# Substitutions in a minibinder against a bacterial UBC core domain-containing protein

The target is a UBC core domain-containing protein from bacteria.

Target sequence: MLPAIDEDHLRARAPDSVVSLDGGMICVLIPSFPLPANFTKTNADLLLRLSPGYPDVPPDMWWFEPPVLRADGRPIAATDVHENYLGRTWQRWSRHLAPGQWRSGIDSLESFLALVRKELEMAAKVLAA

Starting binder sequence: MEEIRRILEEILNFLKKSLIFLQHRYKELGGEGNKELSREYHRQADELNRMMMMVMMMMEKLQ

The two are predicted to dock like this:
Amino acid sequence: MLPAIDEDHLRARAPDSVVSLDGGMICVLIPSFPLPANFTKTNADLLLRLSPGYPDVPPDMWWFEPPVLRADGRPIAATDVHENYLGRTWQRWSRHLAPGQWRSGIDSLESFLALVRKELEMAAKVLAA
Amino acid sequence: MEEIRRILEEILNFLKKSLIFLQHRYKELGGEGNKELSREYHRQADELNRMMMMVMMMMEKLQ
Repeated sequence: MLPAIDEDHLRARAPDSVVSLDGGMICVLIPSFPLPANFTKTNADLLLRLSPGYPDVPPDMWWFEPPVLRADGRPIAATDVHENYLGRTWQRWSRHLAPGQWRSGIDSLESFLALVRKELEMAAKVLAA
Repeated sequence: MEEIRRILEEILNFLKKSLIFLQHRYKELGGEGNKELSREYHRQADELNRMMMMVMMMMEKLQ
């Protein structure tokens, strides 16, 4: 069960989200999550897979379906693994929080989703050759 | 009942701390750059999460 702050956040900002249990994880599905410019799509379904010990155990990694790909075809680091959850195949974004980055009782899905957006913006940037 | 619930709470806390340690250790070892380490991390994390769910379900049944 999600903390009330996270349920309120999802209700206010992602009303189409679905929370379910799968394989010992709390799964949060956010359909049509908006993507910044420079990807092949404008949105993708976002999956978060949370430990039953959340929020004491921080979120780790996130997943997209369809795959989030740069419009210029250059690869995005640590997104080459695909996994099956909820009867669908998901692109895994293997990103991990540093020690101390997650503060139980302070950080929430709102702050984690802000991190996801920041990582998407960084992945979208055109780098000079 | 109170004693059993307390024991289950201690086990749950141990599992949480174990998973947090595993996550930090995996990142420190450069986990995404090591395929074997990545597989082992994900296997162990899945097992810890499964155990946490089982303990939480047992605690619910004591109510």

All structures described here, and every gain, loss or lack of effect, are computed estimates rather than measurements.

## 1. L19M

With L19M, predicted affinity falls relative to the starting design, which remains the current lead. Binder L19, in helix 1, rests against target V57, and methionine keeps that contact. Elsewhere, the hydrogen bond from binder E32 to target H96 disappears. The branched, less flexible leucine may fit V57 better, but the contacts do not clearly explain the loss.

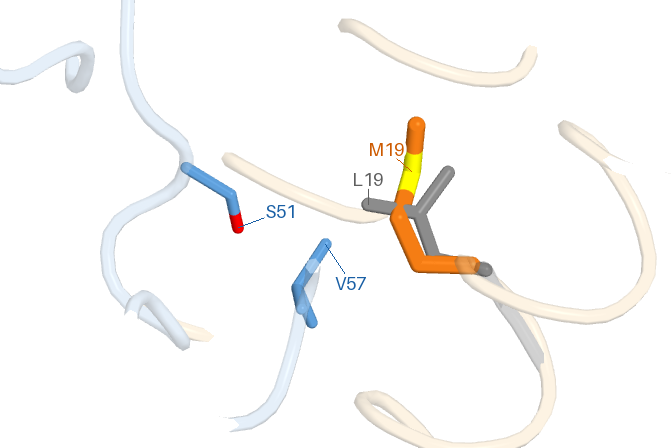
Binder substitution L19M, with the old side chain in gray, the new one in orange, and target residues S51 and V57 in blue. Throughout, dashed lines are the polar contacts of just the one model drawn; some don't hold up in repeat predictions, and the text doesn't count them.

## 2. E32L

E32L is predicted to destabilize the complex and is not kept. From the binder's loop, E32 touches target S94 and H96 and hydrogen-bonds to H96. Leucine makes no stable contact with the target, and binder Y41 also loses its hydrogen bond to target D60. A hydrophobic side chain seems poorly suited to these polar neighbors.

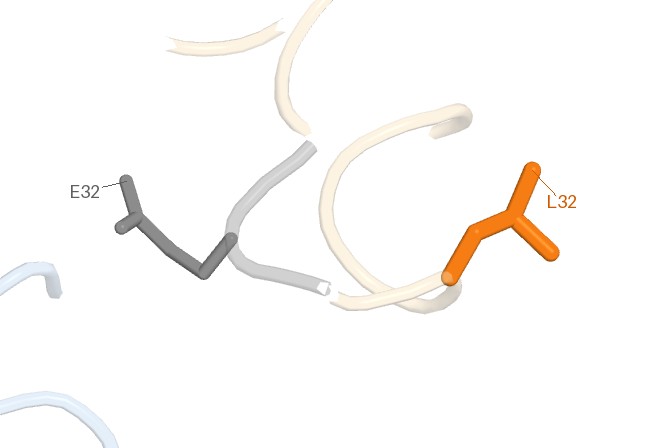
E32L, with the previous binder superimposed on the new pose and no target residue near enough to be drawn.

## 3. E32S

E32S leaves predicted affinity about the same, and the current lead is unchanged. Serine still touches target S94 but no longer reaches H96. Binder S38 gains a hydrogen bond to target R92, while binder K16 loses contact with target G53. Either the bond to H96 contributes little, or the new one makes up for it.

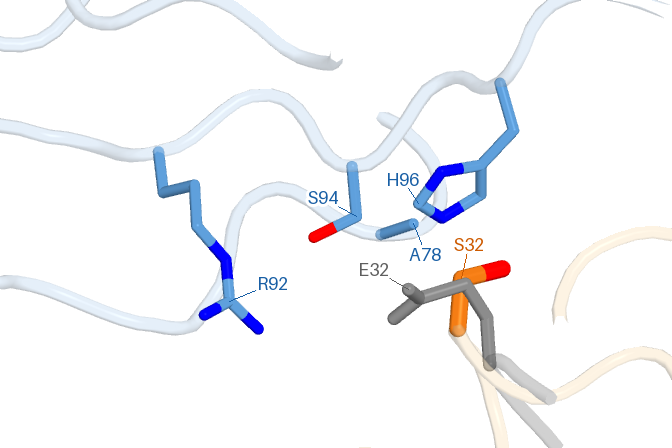
E32S beside target A78, R92, S94 and H96.

## 4. H24R+Y41F+M52A

H24R+Y41F+M52A gives a large predicted loss and is discarded. In binder helix 1, R24 only grazes target P99, against which histidine sits firmly. In helix 2, F41 lacks the hydroxyl that bonds to target D60, and the small A52 keeps target P52 but loses V57. Binder H42 also stops packing against target R92. Each substitution thins the interface, so the loss cannot be assigned to any one of them.

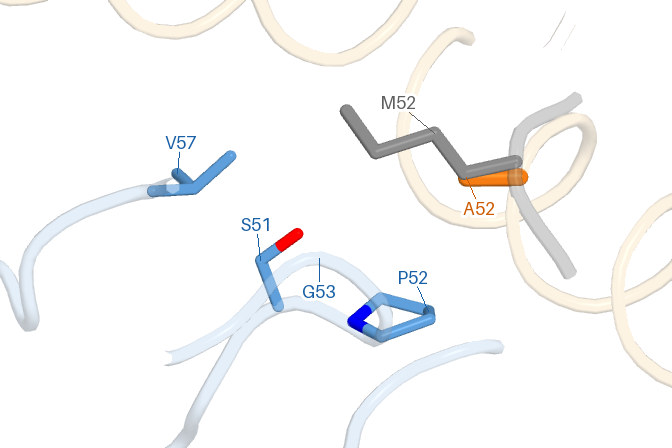
M52A with target S51, P52, G53 and V57.

## 5. K16Q+Y26N+H42Y

K16Q+Y26N+H42Y is expected to reduce affinity, so the starting design stays in place. Binder K16 lies along target G53, D56 and V57 and forms a salt bridge with D56, whereas neutral glutamine retains only V57. Binder N26 scarcely reaches target H96, which the tyrosine contacts. Binder Y42 still meets target M61 and R92 but lacks histidine's hydrogen bond to R92, and the bond from binder E32 to target H96 is also lost. The missing polar interactions are a plausible cause, although their effects are not separated.

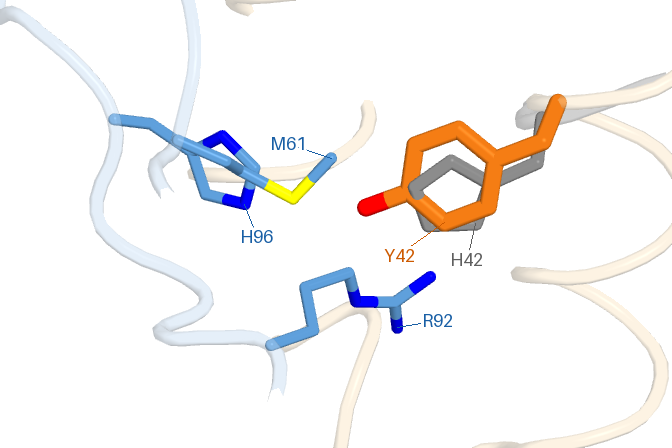
H42Y with target M61, R92 and H96.

## 6. E32D

E32D has essentially no effect on predicted affinity and is not adopted. The shorter aspartate gives up target H96, instead forming a salt bridge with target R92 and a hydrogen bond to S94. Since serine and aspartate are tolerated and leucine is not, polarity appears to matter more at this loop position than a particular partner.

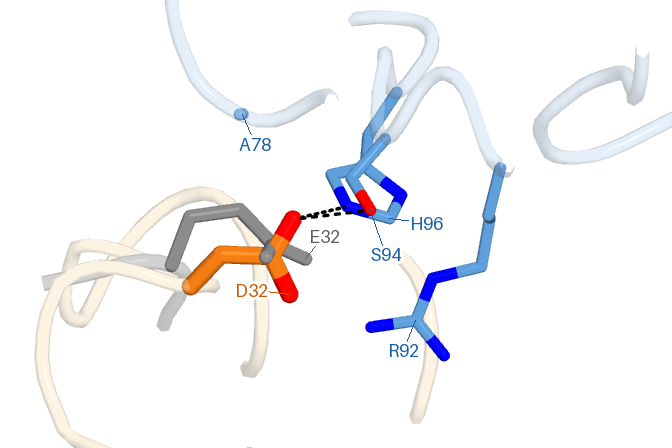
E32D near target A78, R92, S94 and H96.

## 7. N49F

Predicted affinity falls sharply with N49F, which is rejected. In the current lead, N49 of helix 2 nestles among target M25, S51 and P52 and hydrogen-bonds to S51. The variant cannot be placed reliably on the target, so its contacts are unknown. A phenyl ring cannot replace the amide's hydrogen bond and may also be too bulky for the site.

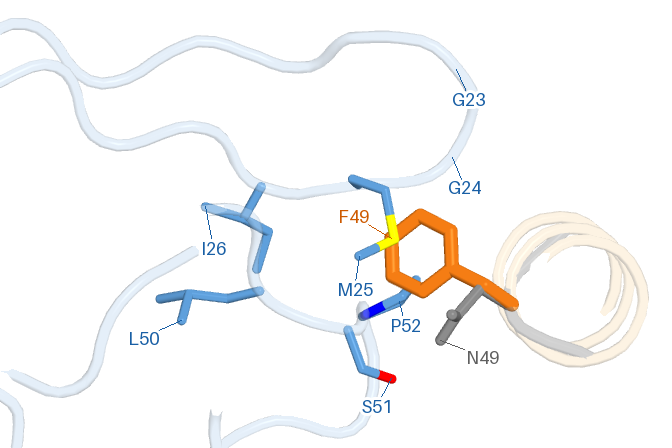
N49F, superimposed on the earlier design's pose, with target residues including G24, M25, S51 and P52.

## 8. H42M

H42M is predicted to stabilize the complex, and this variant becomes the current lead. Methionine in helix 2 preserves the contacts with target M61 and R92 without histidine's hydrogen bond to R92. Binder S38 now bonds to R92, binder D46 forms a salt bridge with target R49, and binder E32 loses its bond to target H96. A flexible, nonpolar side chain may suit M61 while leaving nearby polar residues to engage the arginines.

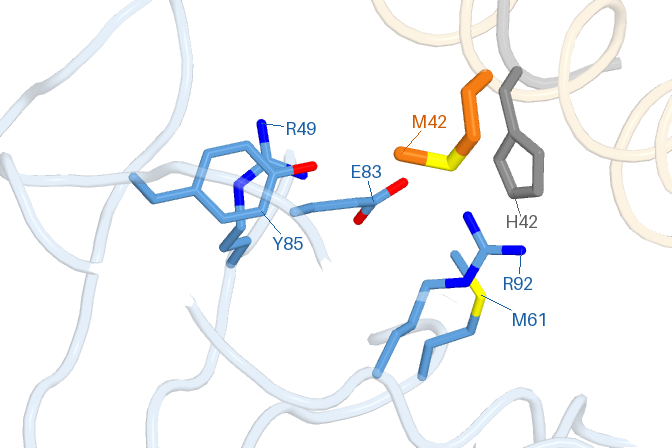
H42M among target R49, M61, E83, Y85 and R92.

## 9. Q23M+E28R+S38D

Predicted affinity rises with Q23M+E28R+S38D, and all three substitutions join H42M in the current lead. In binder helix 1, Q23 only brushes target V57, P58 and D60, whereas methionine settles against P58 and D60. Binder position 28 has no persistent target contact before or after. In helix 2, D38 replaces serine's hydrogen bond to target R92 with a salt bridge, although it sits near the like-charged target E83.

Binder M42 loses contact with R92, and the bridge from binder D46 to target R49 is gone. Closer packing at 23 and charge pairing at 38 plausibly outweigh these costs, but neither is tested alone.

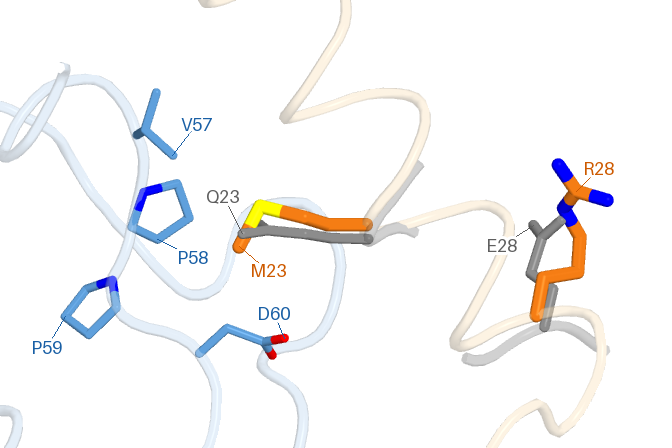
Q23M+E28R with target V57, P58, P59 and D60.

## 10. K16H

K16H brings a predicted loss, so lysine is retained. Histidine still contacts target G53, D56 and V57 but forms no salt bridge with D56, and binder I20 loses its contact with V57. Histidine is shorter than lysine and mostly uncharged at neutral pH, which suggests that this position needs positive charge as well as packing.

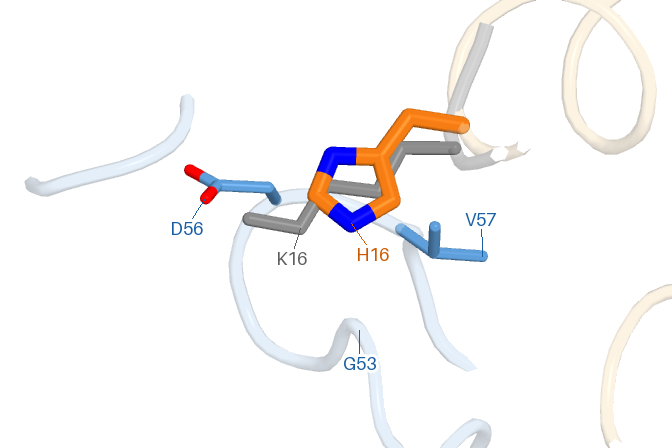
K16H beside target G53, D56 and V57.

## 11. K16E+K27L+E32M

The variant K16E+K27L+E32M is predicted to destabilize the complex and is set aside. Binder E16 puts a negative charge near target D56, turning a salt bridge into a likely repulsion. Binder K27, in helix 1, contacts target H96, L97 and A98 and hydrogen-bonds to the H96 backbone; leucine keeps only the H96 packing. Binder M32 leans on H96, which E32 touches only lightly in the current lead, and binder M52 loses target V57. The result agrees with the other replacements of K16, though the accompanying substitutions may contribute.

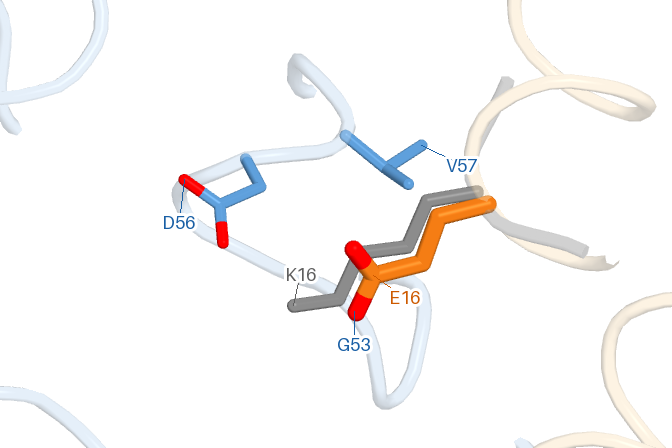
K16E with target G53, D56 and V57.

## 12. K27R+L37I+M42H

K27R+L37I+M42H is predicted to be roughly neutral, and the current lead stands. Binder R27 touches target H96 and A98 but loses L97 and the backbone hydrogen bond. Binder position 37, in helix 2, has no stable target contact with either side chain. Restoring binder H42 trades packing against target M61 for a hydrogen bond to R92.

Elsewhere, binder Y26 gains contact with target M61, and binder E32 regains target S94 and its bond to H96. Binder I20, Y41 and M52 lose their interactions with target P58, D60 and V57, respectively. These changes may simply offset one another.

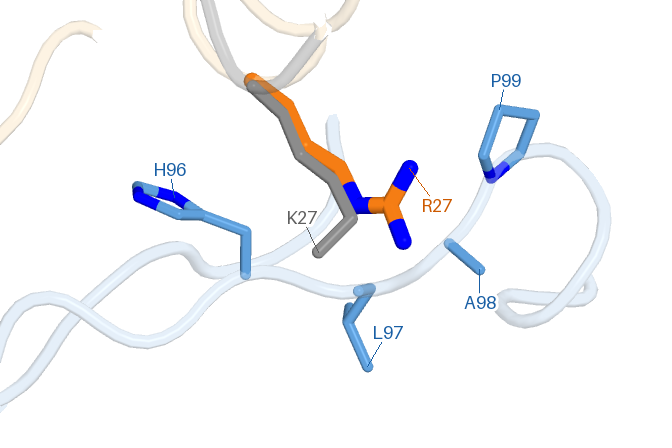
K27R along target H96, L97, A98 and P99.

## 13. K27Y+L29M+A45K

K27Y+L29M+A45K is expected to enhance affinity, and all three substitutions are carried forward. Binder Y27 gives up lysine's backbone hydrogen bond but spans target H96, L97, A98 and now P99. In helix 2, K45 forms a salt bridge with target D60, where alanine makes no lasting contact. Binder position 29 engages the target steadily in neither form, and binder I20 and M52 lose target P58 and V57, respectively. The broad aromatic surface and the added charge pair are both plausible sources of the gain.

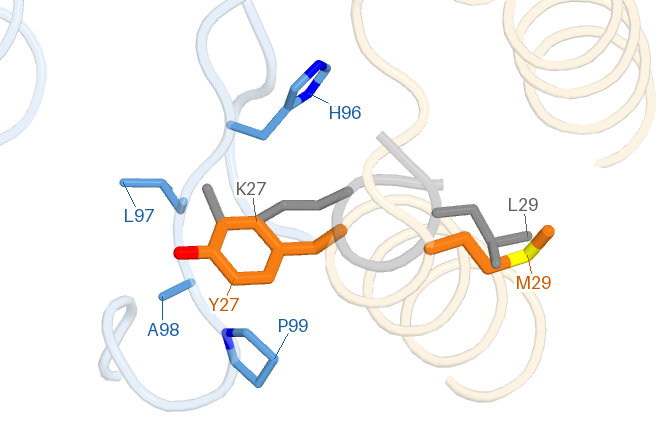
K27Y+L29M with target H96, L97, A98 and P99.

## 14. H24V+N49M+M53W

A large predicted loss follows H24V+N49M+M53W, and none of it is kept. Binder V24 maintains contact with target P99. Binder M49 still sits against target M25, S51 and P52 but lacks the hydrogen bond to S51. Farther along helix 2, W53 keeps target G24 and P52 but loses L21, which methionine reaches. Loss of the S51 bond would fit the N49F result, although the rigid tryptophan or the valine could share responsibility.

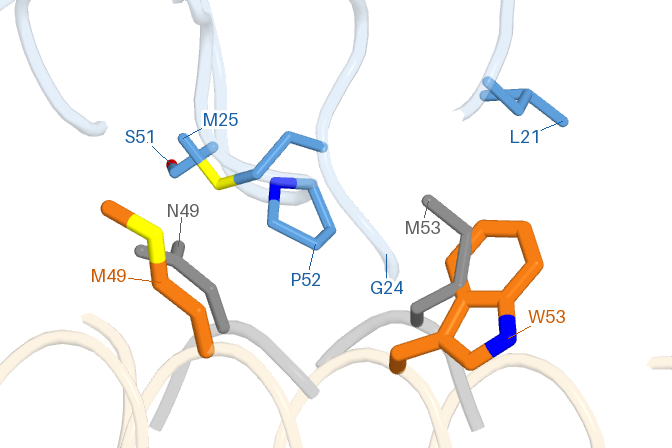
N49M+M53W with target L21, G24, M25, S51 and P52.

## 15. E32S

Made in the current lead, E32S produces no clear change in predicted affinity, and glutamate stays. Binder E32 now only skims target S94 and H96, and serine has no steady contact. The position appears to contribute little direct binding in this background.

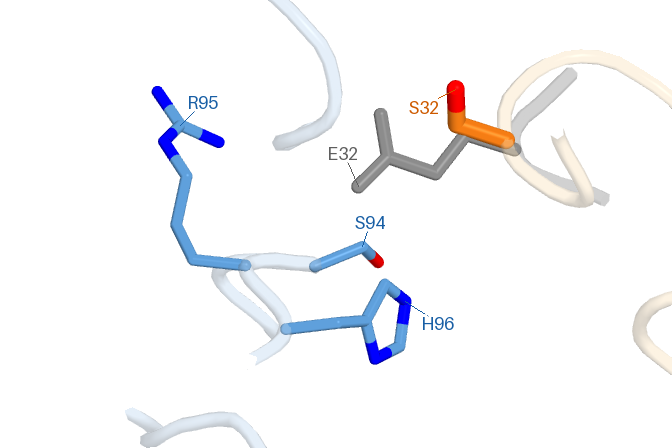
E32S near target S94, R95 and H96.

## 16. N49Y

N49Y is expected to reduce affinity greatly and is rejected. Tyrosine touches target M25 and S51 but loses both P52 and the hydrogen bond to S51. Binder K16 and I20 lose target G53 and V57, respectively, while binder Y41 gains target H96. These scattered changes suggest that the large ring shifts the binder, in addition to removing a well-placed amide.

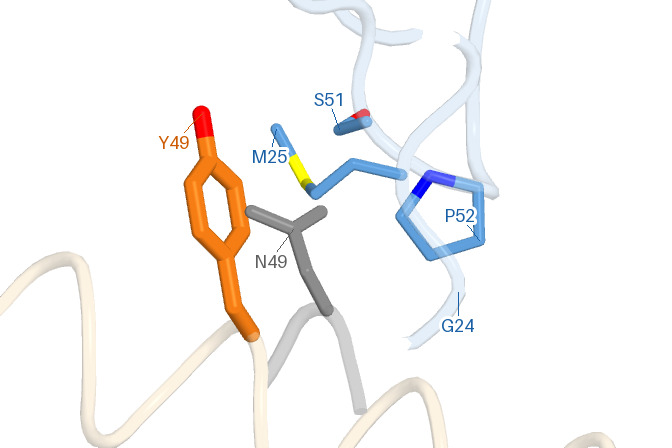
N49Y with target G24, M25, S51 and P52.

## Final design and what the target favors

The best design carries Q23M+K27Y+E28R+L29M+S38D+H42M+A45K, accumulated from variants 8, 9 and 13. Its predicted affinity is far above that of the starting design, and its interface is modelled with confidence.

Final binder sequence: MEEIRRILEEILNFLKKSLIFLMHRYYRMGGEGNKELDREYMRQKDELNRMMMMVMMMMEKLQ

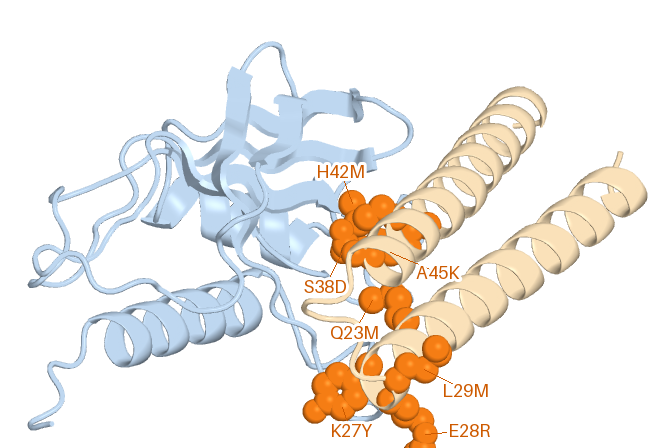
The final complex, with the target in pale blue, the binder in pale orange and side chains that differ from the start as orange spheres.

The predictions most strongly favor keeping a compact, hydrogen-bonding asparagine at binder position 49, facing target S51, since every variant that replaces it suffers a large loss. They also favor complementary charges, with binder K16 against target D56, D38 against target R92, and K45 against target D60, which binder Y41 also hydrogen-bonds. Of these charges, only K16 is probed by a single substitution.

Around these polar interactions, the favored side chains supply close packing. Methionine at binder position 42, against target M61, gives a predicted gain on its own. Binder M23 on target P58 and D60, and binder Y27 along target H96 to P99, are supported only in combinations. Binder L19 and I20 cover target V57, binder H24 and Y26 meet target P99 and H96, and binder M52, M53 and M56 cluster on target P52. Binder R28 and M29 have no evident interface role.

On the binder, the predictions argue against large or nonpolar replacements for N49, loss of the positive charge at 16, methionine at 19, and leucine at 32, where glutamate, aspartate and serine perform about equally.